# Reading a minibinder's interface with adenylate kinase

The starting design is a helical minibinder of 64 residues, modelled with its first and third helices against adenylate kinase from Actinomycetes. Every structure and effect described here is a computer prediction, not a measurement.

Target sequence: MRVLLIGAPGAGKGTQAARIARHFGLTHISSGDLLRRHVDEGTTIGRQVAEYIDRGDLVPDAIIMDMLYKPVMAASASGGYILDGFPRTVEQAEAAYAVAGELGVQVQLAVHIEVPADELTRRLKARGRGEDDSESVITHRLKVYEDKTMPLLAYYAEREKLVTVNGGRPVDEVTWSIVVQLQRARRKHLVD

Starting binder: MDEEELEEVAEFIKQELGGRFNLEEFRRFFEEEGIEIDVDADADEVGAELARVMRLFKEYLRRQ

Backbone model:
Amino acid sequence: MRVLLIGAPGAGKGTQAARIARHFGLTHISSGDLLRRHVDEGTTIGRQVAEYIDRGDLVPDAIIMDMLYKPVMAASASGGYILDGFPRTVEQAEAAYAVAGELGVQVQLAVHIEVPADELTRRLKARGRGEDDSESVITHRLKVYEDKTMPLLAYYAEREKLVTVNGGRPVDEVTWSIVVQLQRARRKHLVD
Amino acid sequence: MDEEELEEVAEFIKQELGGRFNLEEFRRFFEEEGIEIDVDADADEVGAELARVMRLFKEYLRRQ
């Protein structure tokens, strides 16, 4: 089972990924967590990424895909993965598929956690993480999601590889909705 | 009560509970609570019902 979680900032992707990974015996792969770990450990990838961050540059997709290669291969050999944080755009999804598809480890199904914008704003303000949680920063992050990631939903929907759950509910209800969707996908042979 | 419905709901609960799951115990619980779930309904509706069933069954197990 190889699954991608898609959702806006504050949608609960990390919380749901951990719960779903436990339920199905999957490895949770977070691009953000891996990136942070590489930087903190001072690996070759971490030093490359730090240089881009220090210059105020975006991290190239090639570096992100290089970082994900080993975790994706290991997870695919040991029960599958739930992927969070990459791909986030149609361009990234196409580039990832060109590599992962040849290796037989591509995303099989995307799960969209849908949450109303006012609920997302409320959740992000409640986390209170200093300057990164200012209203202008939150509005910008949500705008970037709408502009760059919303087209990714159409990309997977057109390929019959998208399911959507209502993320505006209690955590347990959202988890069980995702479980139901993934079990239905398995019965239809859309995932392993 | 529909036996096929019971077995489908039990499969969801069994996956979450793992080794703590006992089908006969779950059957008694399910019958005592008079639970009915349309497992073919909308996934968000079924998800809400499974969350409720899991909550009730955990409470039932604590009372045993």

The binder's Phe12, Leu50 and Met54 gather around Trp176 on a target helix, while its Ala43 and Val46 rest on that helix's Val180. At the edges, the binder's Glu16 hydrogen-bonds to the target's His23, and its Asp44 forms a salt bridge with the target's Arg169. Each design below edits the best binder so far, the current lead, and is compared with it.

## Design 1

Is predicted binding diminished in the p.Gly47Thr/p.Leu50Phe variant? Yes, greatly. The model cannot place this binder with confidence. In the lead, Gly47 lightly brushes the target's Glu173, Trp176, Ser177 and Val180, and Leu50 lies against Trp176. Glycine has no side chain, so threonine may simply not fit, though the bulkier phenylalanine could also be responsible.

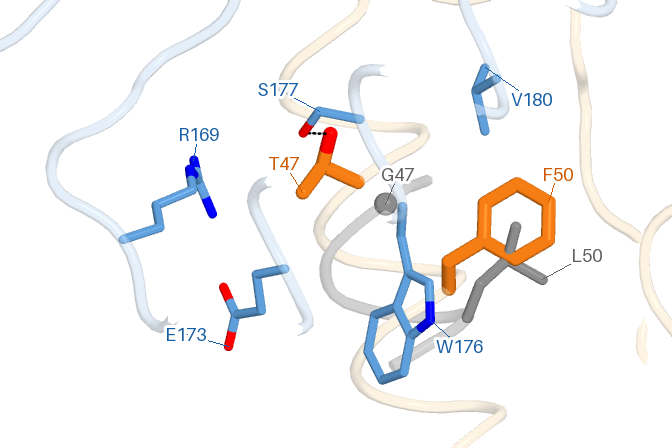
The p.Gly47Thr/p.Leu50Phe site near the target's Trp176, Ser177 and Val180, with old side chains gray, new ones orange and target residues blue. Here and below, any dashes link polar atoms that lie close in one sampled model; some don't hold up in repeat predictions, and the text doesn't count them.

## Design 2

What is your verdict on p.Phe12Tyr/p.Asn22Asp: a help, a hindrance or neither for predicted binding? A help, and this becomes the current lead. Tyr12 keeps phenylalanine's contacts with the target's Trp176, Val179, Val180 and Gln183, and adds a hydroxyl that might suit the polar rim of that patch. Binder position 22 makes no lasting contact in either form, so the contacts alone do not explain the gain.

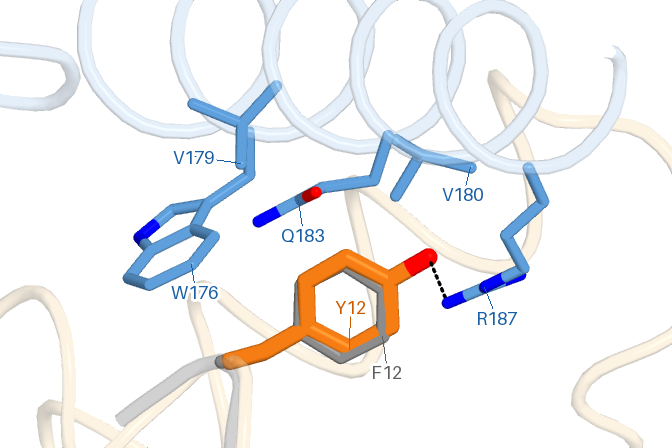
The p.Phe12Tyr edit beside the target's Trp176, Val179, Val180, Gln183 and Arg187.

## Design 3

Judge p.Glu8Tyr/p.Tyr12Trp/p.Glu16Thr/p.Asp44Glu: does predicted binding drop? Yes, steeply, and no reliable pose emerges. The edits remove the charge pairing Glu8 with the target's Arg187, enlarge the ring at 12, shorten the side chain that reaches the target's His23 and lengthen the one meeting its Arg169. Any of these could be costly.

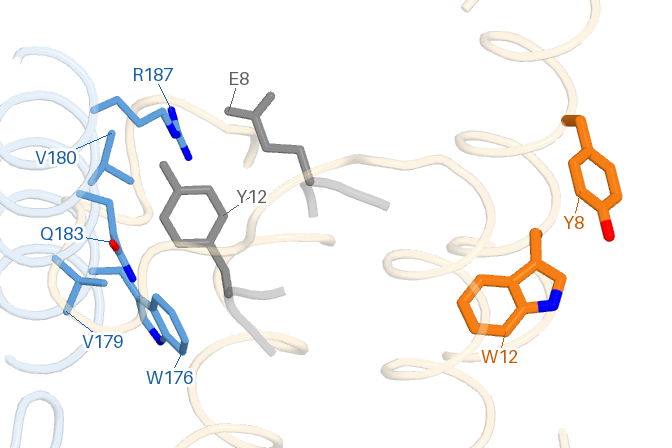
The p.Tyr12Trp/p.Glu8Tyr edits, laid onto the lead's pose, near the target's Trp176, Gln183 and Arg187.

## Design 4

In the model, does p.Glu8Lys/p.Ala43Glu tighten or loosen the complex? It loosens it. Glu43 keeps alanine's contacts with the target's Val180 and Gln181 and adds a salt bridge to Arg184. However, Lys8 loses touch with the target's Arg187, plausibly through like-charge repulsion, and the binder's Asp44 stops packing against the target's Asn166. A new salt bridge does not guarantee a net gain.

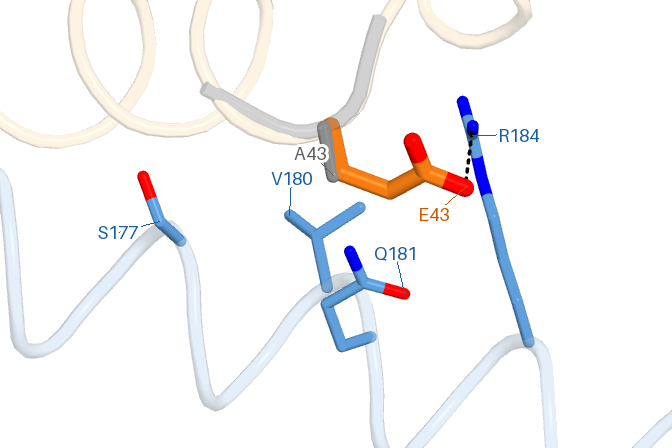
The p.Ala43Glu edit among the target's Val180, Gln181 and Arg184.

## Design 5

Does the p.Asp42Phe/p.Ala43Leu variant have diminished predicted binding? Yes, severely, with no dependable placement. The lead's Asp42 only grazes the target's Arg184, while Ala43 sits against Val180 and Gln181. Larger hydrophobic groups may crowd this junction of loop and helix, and losing a negative charge near arginine may add to the cost.

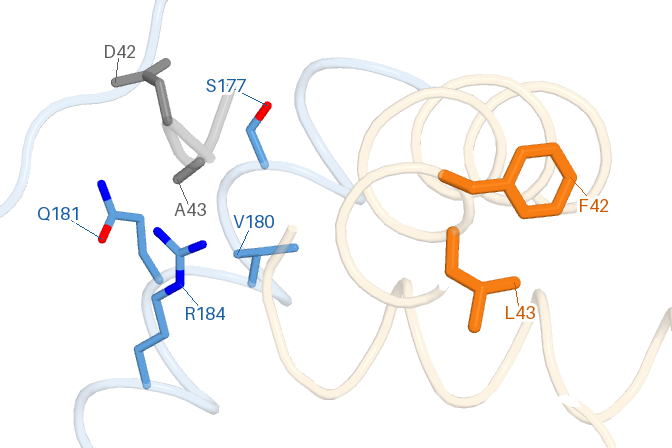
The p.Ala43Leu/p.Asp42Phe edits, laid onto the lead's pose, near the target's Val180, Gln181 and Arg184.

## Design 6

Would you call p.Tyr12Phe/p.Ile13Phe/p.Ala43Asp/p.Ala51Val a help, a hindrance or neither? A major hindrance, the model predicts, leaving the pose uncertain. Phe12 was accommodated in the starting design, so suspicion falls more on the others. They add bulk at 13, beside the target's Trp176, charge at 43, beside its Val180, and branching at 51, against its Asp172 and Glu173.

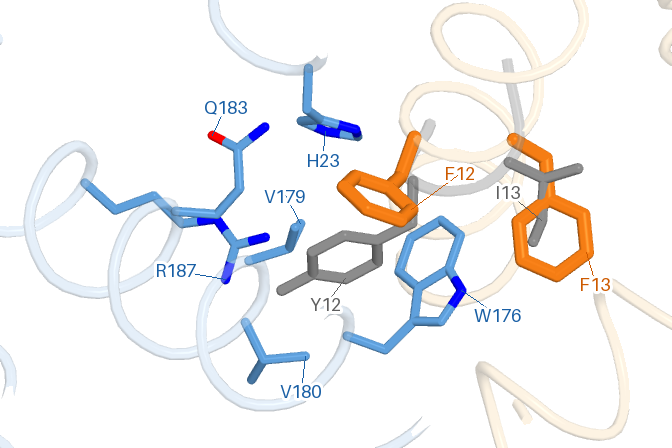
The p.Tyr12Phe/p.Ile13Phe edits, laid onto the lead's pose, near the target's His23, Trp176 and Val180.

## Design 7

Now judge p.Tyr12Thr/p.Glu16Leu/p.Ala43Val/p.Ala51Glu: does modelled binding fall? Yes, sharply, and the binder finds no convincing seat. Threonine probably cannot cover the patch that Tyr12 does, and leucine's side chain cannot hydrogen-bond to the target's His23. Valine enlarges position 43, while Glu51 would face the target's acidic Asp172 and Glu173. These possible costs cannot be separated.

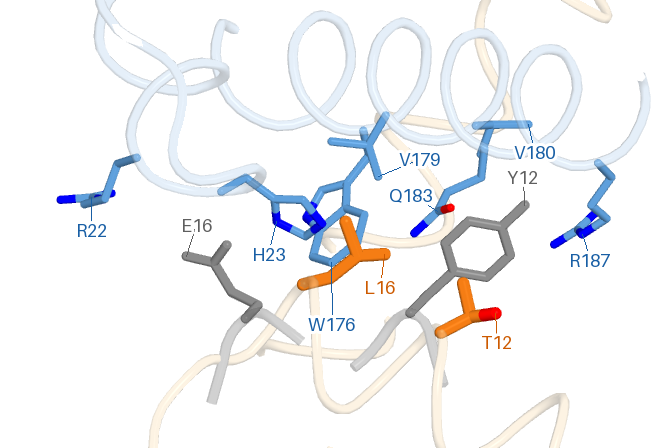
The p.Tyr12Thr/p.Glu16Leu edits, laid onto the lead's pose, near the target's His23, Trp176 and Val180.

## Design 8

Does p.Ile13Val/p.Val46Leu tighten or loosen the modelled complex? It tightens it, and both edits enter the current lead. Val13 still meets the target's Trp176, and Leu46 its Val180. The binder's Ala43 gains a backbone hydrogen bond to the target's Ser177, although Tyr12 leaves Trp176 and Gln15 loses a hydrogen bond to the target's His23 backbone. Redistributing hydrophobic bulk may let the helices settle better.

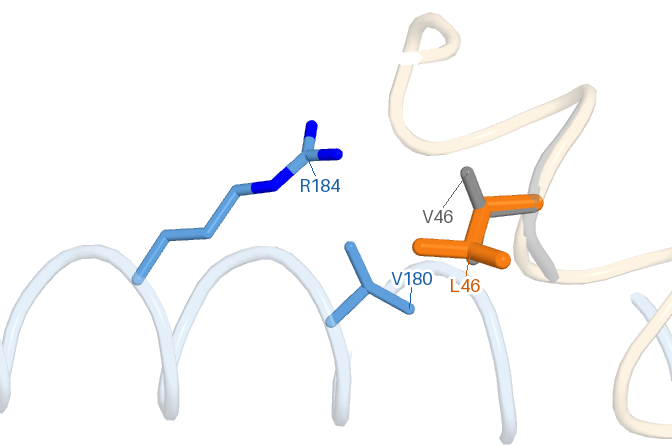
The p.Val46Leu edit beside the target's Val180 and Arg184.

## Design 9

Is binding expected to diminish with p.Val39Leu/p.Asp40Gln/p.Gly47Met/p.Leu50Tyr? Yes, drastically, and no trustworthy pose remains. In the lead's loop, Val39 bonds to the target's Arg184 through its backbone and Asp40 hardly reaches it, so those side chains seem less critical. As in design 1, positions 47 and 50 both grow, suggesting crowding around the target's Trp176.

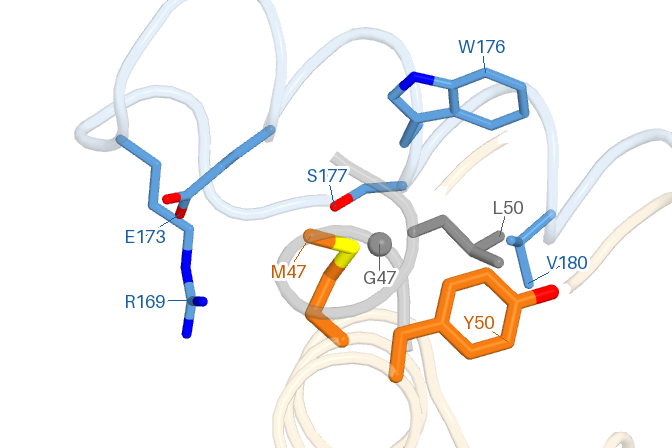
The p.Gly47Met/p.Leu50Tyr edits near the target's Glu173, Trp176, Ser177 and Val180.

## Design 10

Your verdict on p.Glu8Val/p.Asp44Tyr: help, hindrance or neither? A large predicted hindrance. Val8 gives up the salt bridge to the target's Arg187. Tyr44 still touches the target's Asn166 and Arg169 and hydrogen-bonds to the latter, but loses aspartate's salt bridge, its Val165 contact and its bonds to Ser177 and the Asn166 backbone. A large ring seems a poor substitute in this polar niche, though the edits may share the blame.

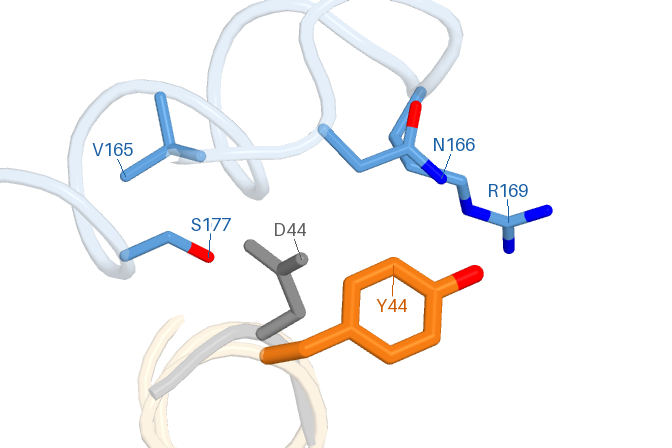
The p.Asp44Tyr edit among the target's Val165, Asn166, Arg169 and Ser177.

## Design 11

Consider p.Glu11Asp/p.Glu16Met/p.Asp44Tyr/p.Met54Ile: does predicted binding drop? Yes, a long way, with no settled pose. Tyr44 again replaces a well-connected aspartate, and Met16 gives up the carboxylate that bonds to the target's His23. Ile54 puts a stiffer, branched group where methionine meets the target's Trp176. Glu11 scarcely reaches the target's Gln183, so shortening it probably matters less.

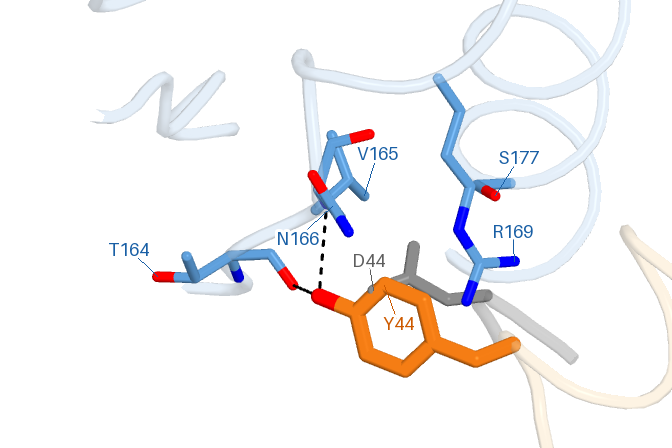
The p.Asp44Tyr edit near the target's Thr164, Asn166, Arg169 and Ser177.

## Design 12

Is the modelled complex tighter or looser with p.Val13Ile/p.Ala43Tyr? Looser. Ile13 touches the target's Trp176, as valine does. Tyr43 reaches the target's Thr164 and Val165, hydrogen-bonding to the Thr164 backbone, but loses alanine's contact with Val180 and backbone bond to Ser177. The binder's Ala51 gains Trp176, while its Asp44 leaves Val165. The ring may nudge the third helix out of its preferred position.

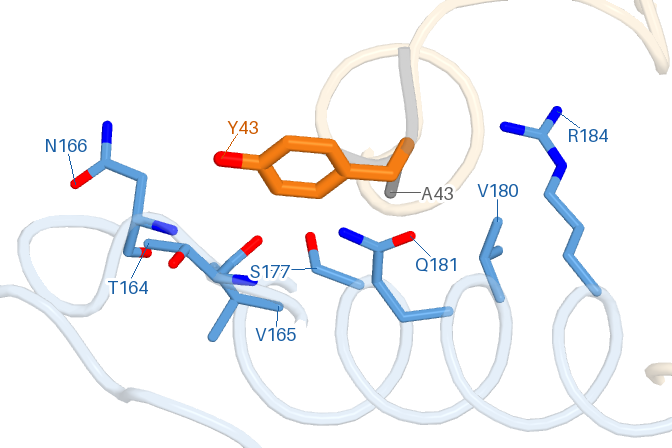
The p.Ala43Tyr edit near the target's Thr164, Val165, Val180 and Gln181.

## Design 13

Is predicted binding diminished by p.Ala43Leu/p.Leu50Trp? Yes, heavily, and the model cannot settle on an arrangement. The lead's Ala43 lies close against the target's Ser177, Val180 and Gln181, and its Leu50 against Trp176. Both grow here, and extra hydrophobic surface is unlikely to help where there is no room for it.

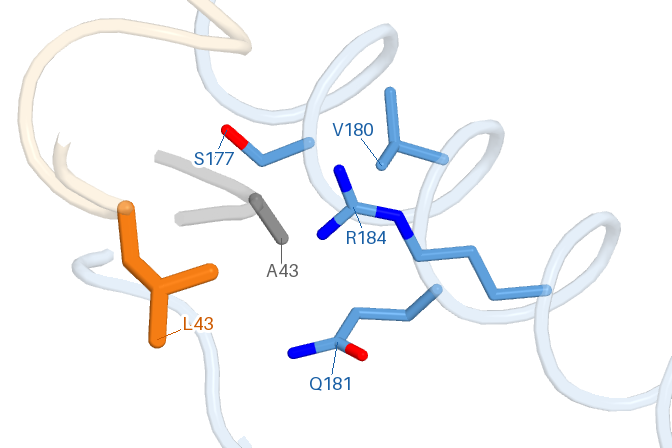
The p.Ala43Leu edit, laid onto the lead's pose, near the target's Ser177, Val180 and Gln181.

## Design 14

How would you rate p.Glu8Asp/p.Tyr12Trp/p.Gln15His/p.Asp44His: help, hindrance or neither? A severe predicted hindrance, without a credible pose. In the current lead, both Glu8 and Tyr12 bond to the target's Arg187. Aspartate may fall short of it, and tryptophan lacks the hydroxyl. His44 removes the negative charge facing the target's Arg169, whereas Gln15 has only a faint contact with its His23 to lose.

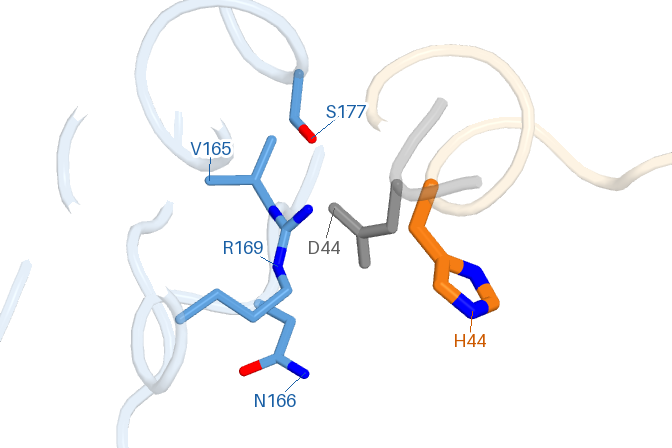
The p.Asp44His edit, laid onto the lead's pose, near the target's Asn166, Arg169 and Ser177.

## Design 15

Judge p.Glu5Asp/p.Gln15Pro/p.Leu23Phe/p.Phe30Met: does predicted binding drop? No, it climbs, and all these edits join the current lead. Pro15 rests against the target's His23, which glutamine only skimmed. The binder's Ala51 gains contact with the target's Trp176, while Val13 loses its packing there and Ala43 its bond to Ser177. Binder positions 5, 23 and 30 stay clear of the target but may adjust the fold, so proline cannot take sole credit.

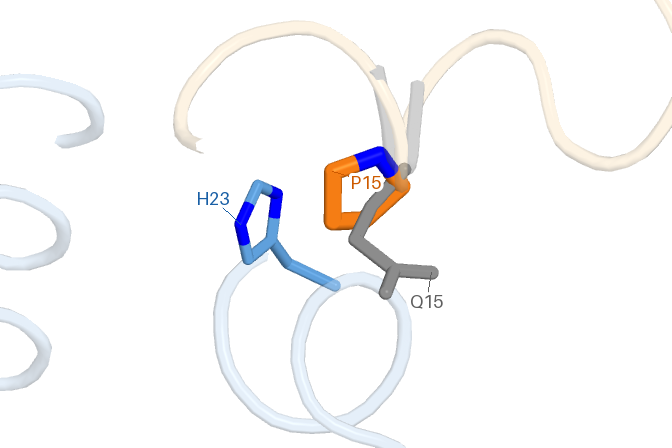
The p.Gln15Pro edit beside the target's His23.

## Design 16

In the model, does p.Val13Leu/p.Asp44Asn tighten or loosen the complex? Neither; it fares about the same, and the lead stands. Asn44 keeps aspartate's packing on the target's Val165 and Asn166 and the backbone-mediated bonds with Asn166 and Arg169, but loses the salt bridge and the Ser177 bond. The binder's Glu45 now pairs with Arg169, and Leu13 reaches the target's Trp176 more fully, which may compensate.

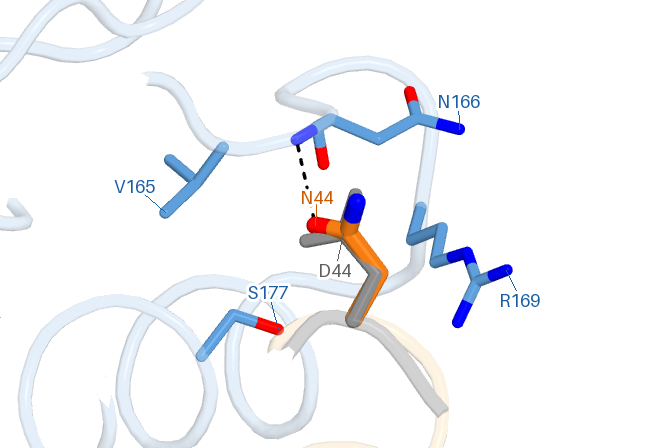
The p.Asp44Asn edit among the target's Val165, Asn166, Arg169 and Ser177.

## Design 17

Is predicted binding diminished in p.Tyr12Phe/p.Val39Thr/p.Ala41Leu/p.Leu50Ile? Yes, so the lead is retained. Thr39 and Leu41 preserve their backbone bonds to the target's Arg184, and Ile50 still meets its Trp176. Phe12 keeps its packing but loses the hydrogen bond to the target's Arg187. That fits a useful role for tyrosine's hydroxyl, without isolating it.

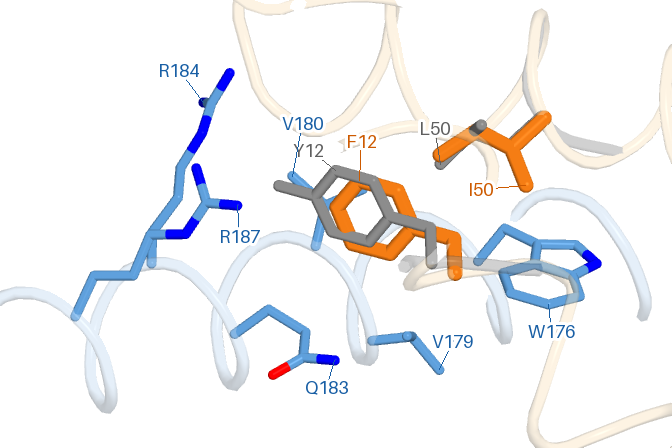
The p.Tyr12Phe/p.Leu50Ile edits near the target's Trp176, Val180 and Arg187.

## What this target wants

The overall best is design 15, which also carries the edits of designs 2 and 8. Its interface is modelled with confidence, and it is predicted to bind far better than the start.

Final binder: MDEEDLEEVAEYVKPELGGRFDFEEFRRFMEEEGIEIDVDADADELGAELARVMRLFKEYLRRQ

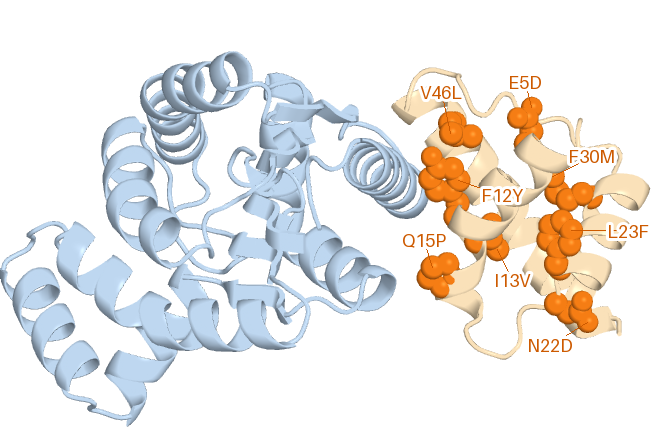
The final complex, with the target pale blue, the binder pale orange and side chains that differ from the start as orange spheres.

Because edits always come in groups, advice on any single position is an inference. The predictions favor a snug hydrophobic center, with the binder's Leu50 and Met54 on the target's Trp176, Leu46 on its Val180, and Tyr12 across its Val179, Val180 and Gln183. They also favor keeping Gly47, Ala43 and Ala51 small where the helices approach closely.

Around that center, the predictions favor polar partners: Glu8 and the Tyr12 hydroxyl for the target's Arg187, Glu16 with Pro15 alongside for its His23, and the loop backbone at 39 and 41 for its Arg184. Position 44 suits a short polar side chain, aspartate or perhaps asparagine, with a negative charge available for the target's Arg169.

Avoid aromatic rings at 44 and 50, added bulk at 43, 47 and 51, and loss of the glutamates at 8 and 16. Every design making such a change has weaker predicted binding.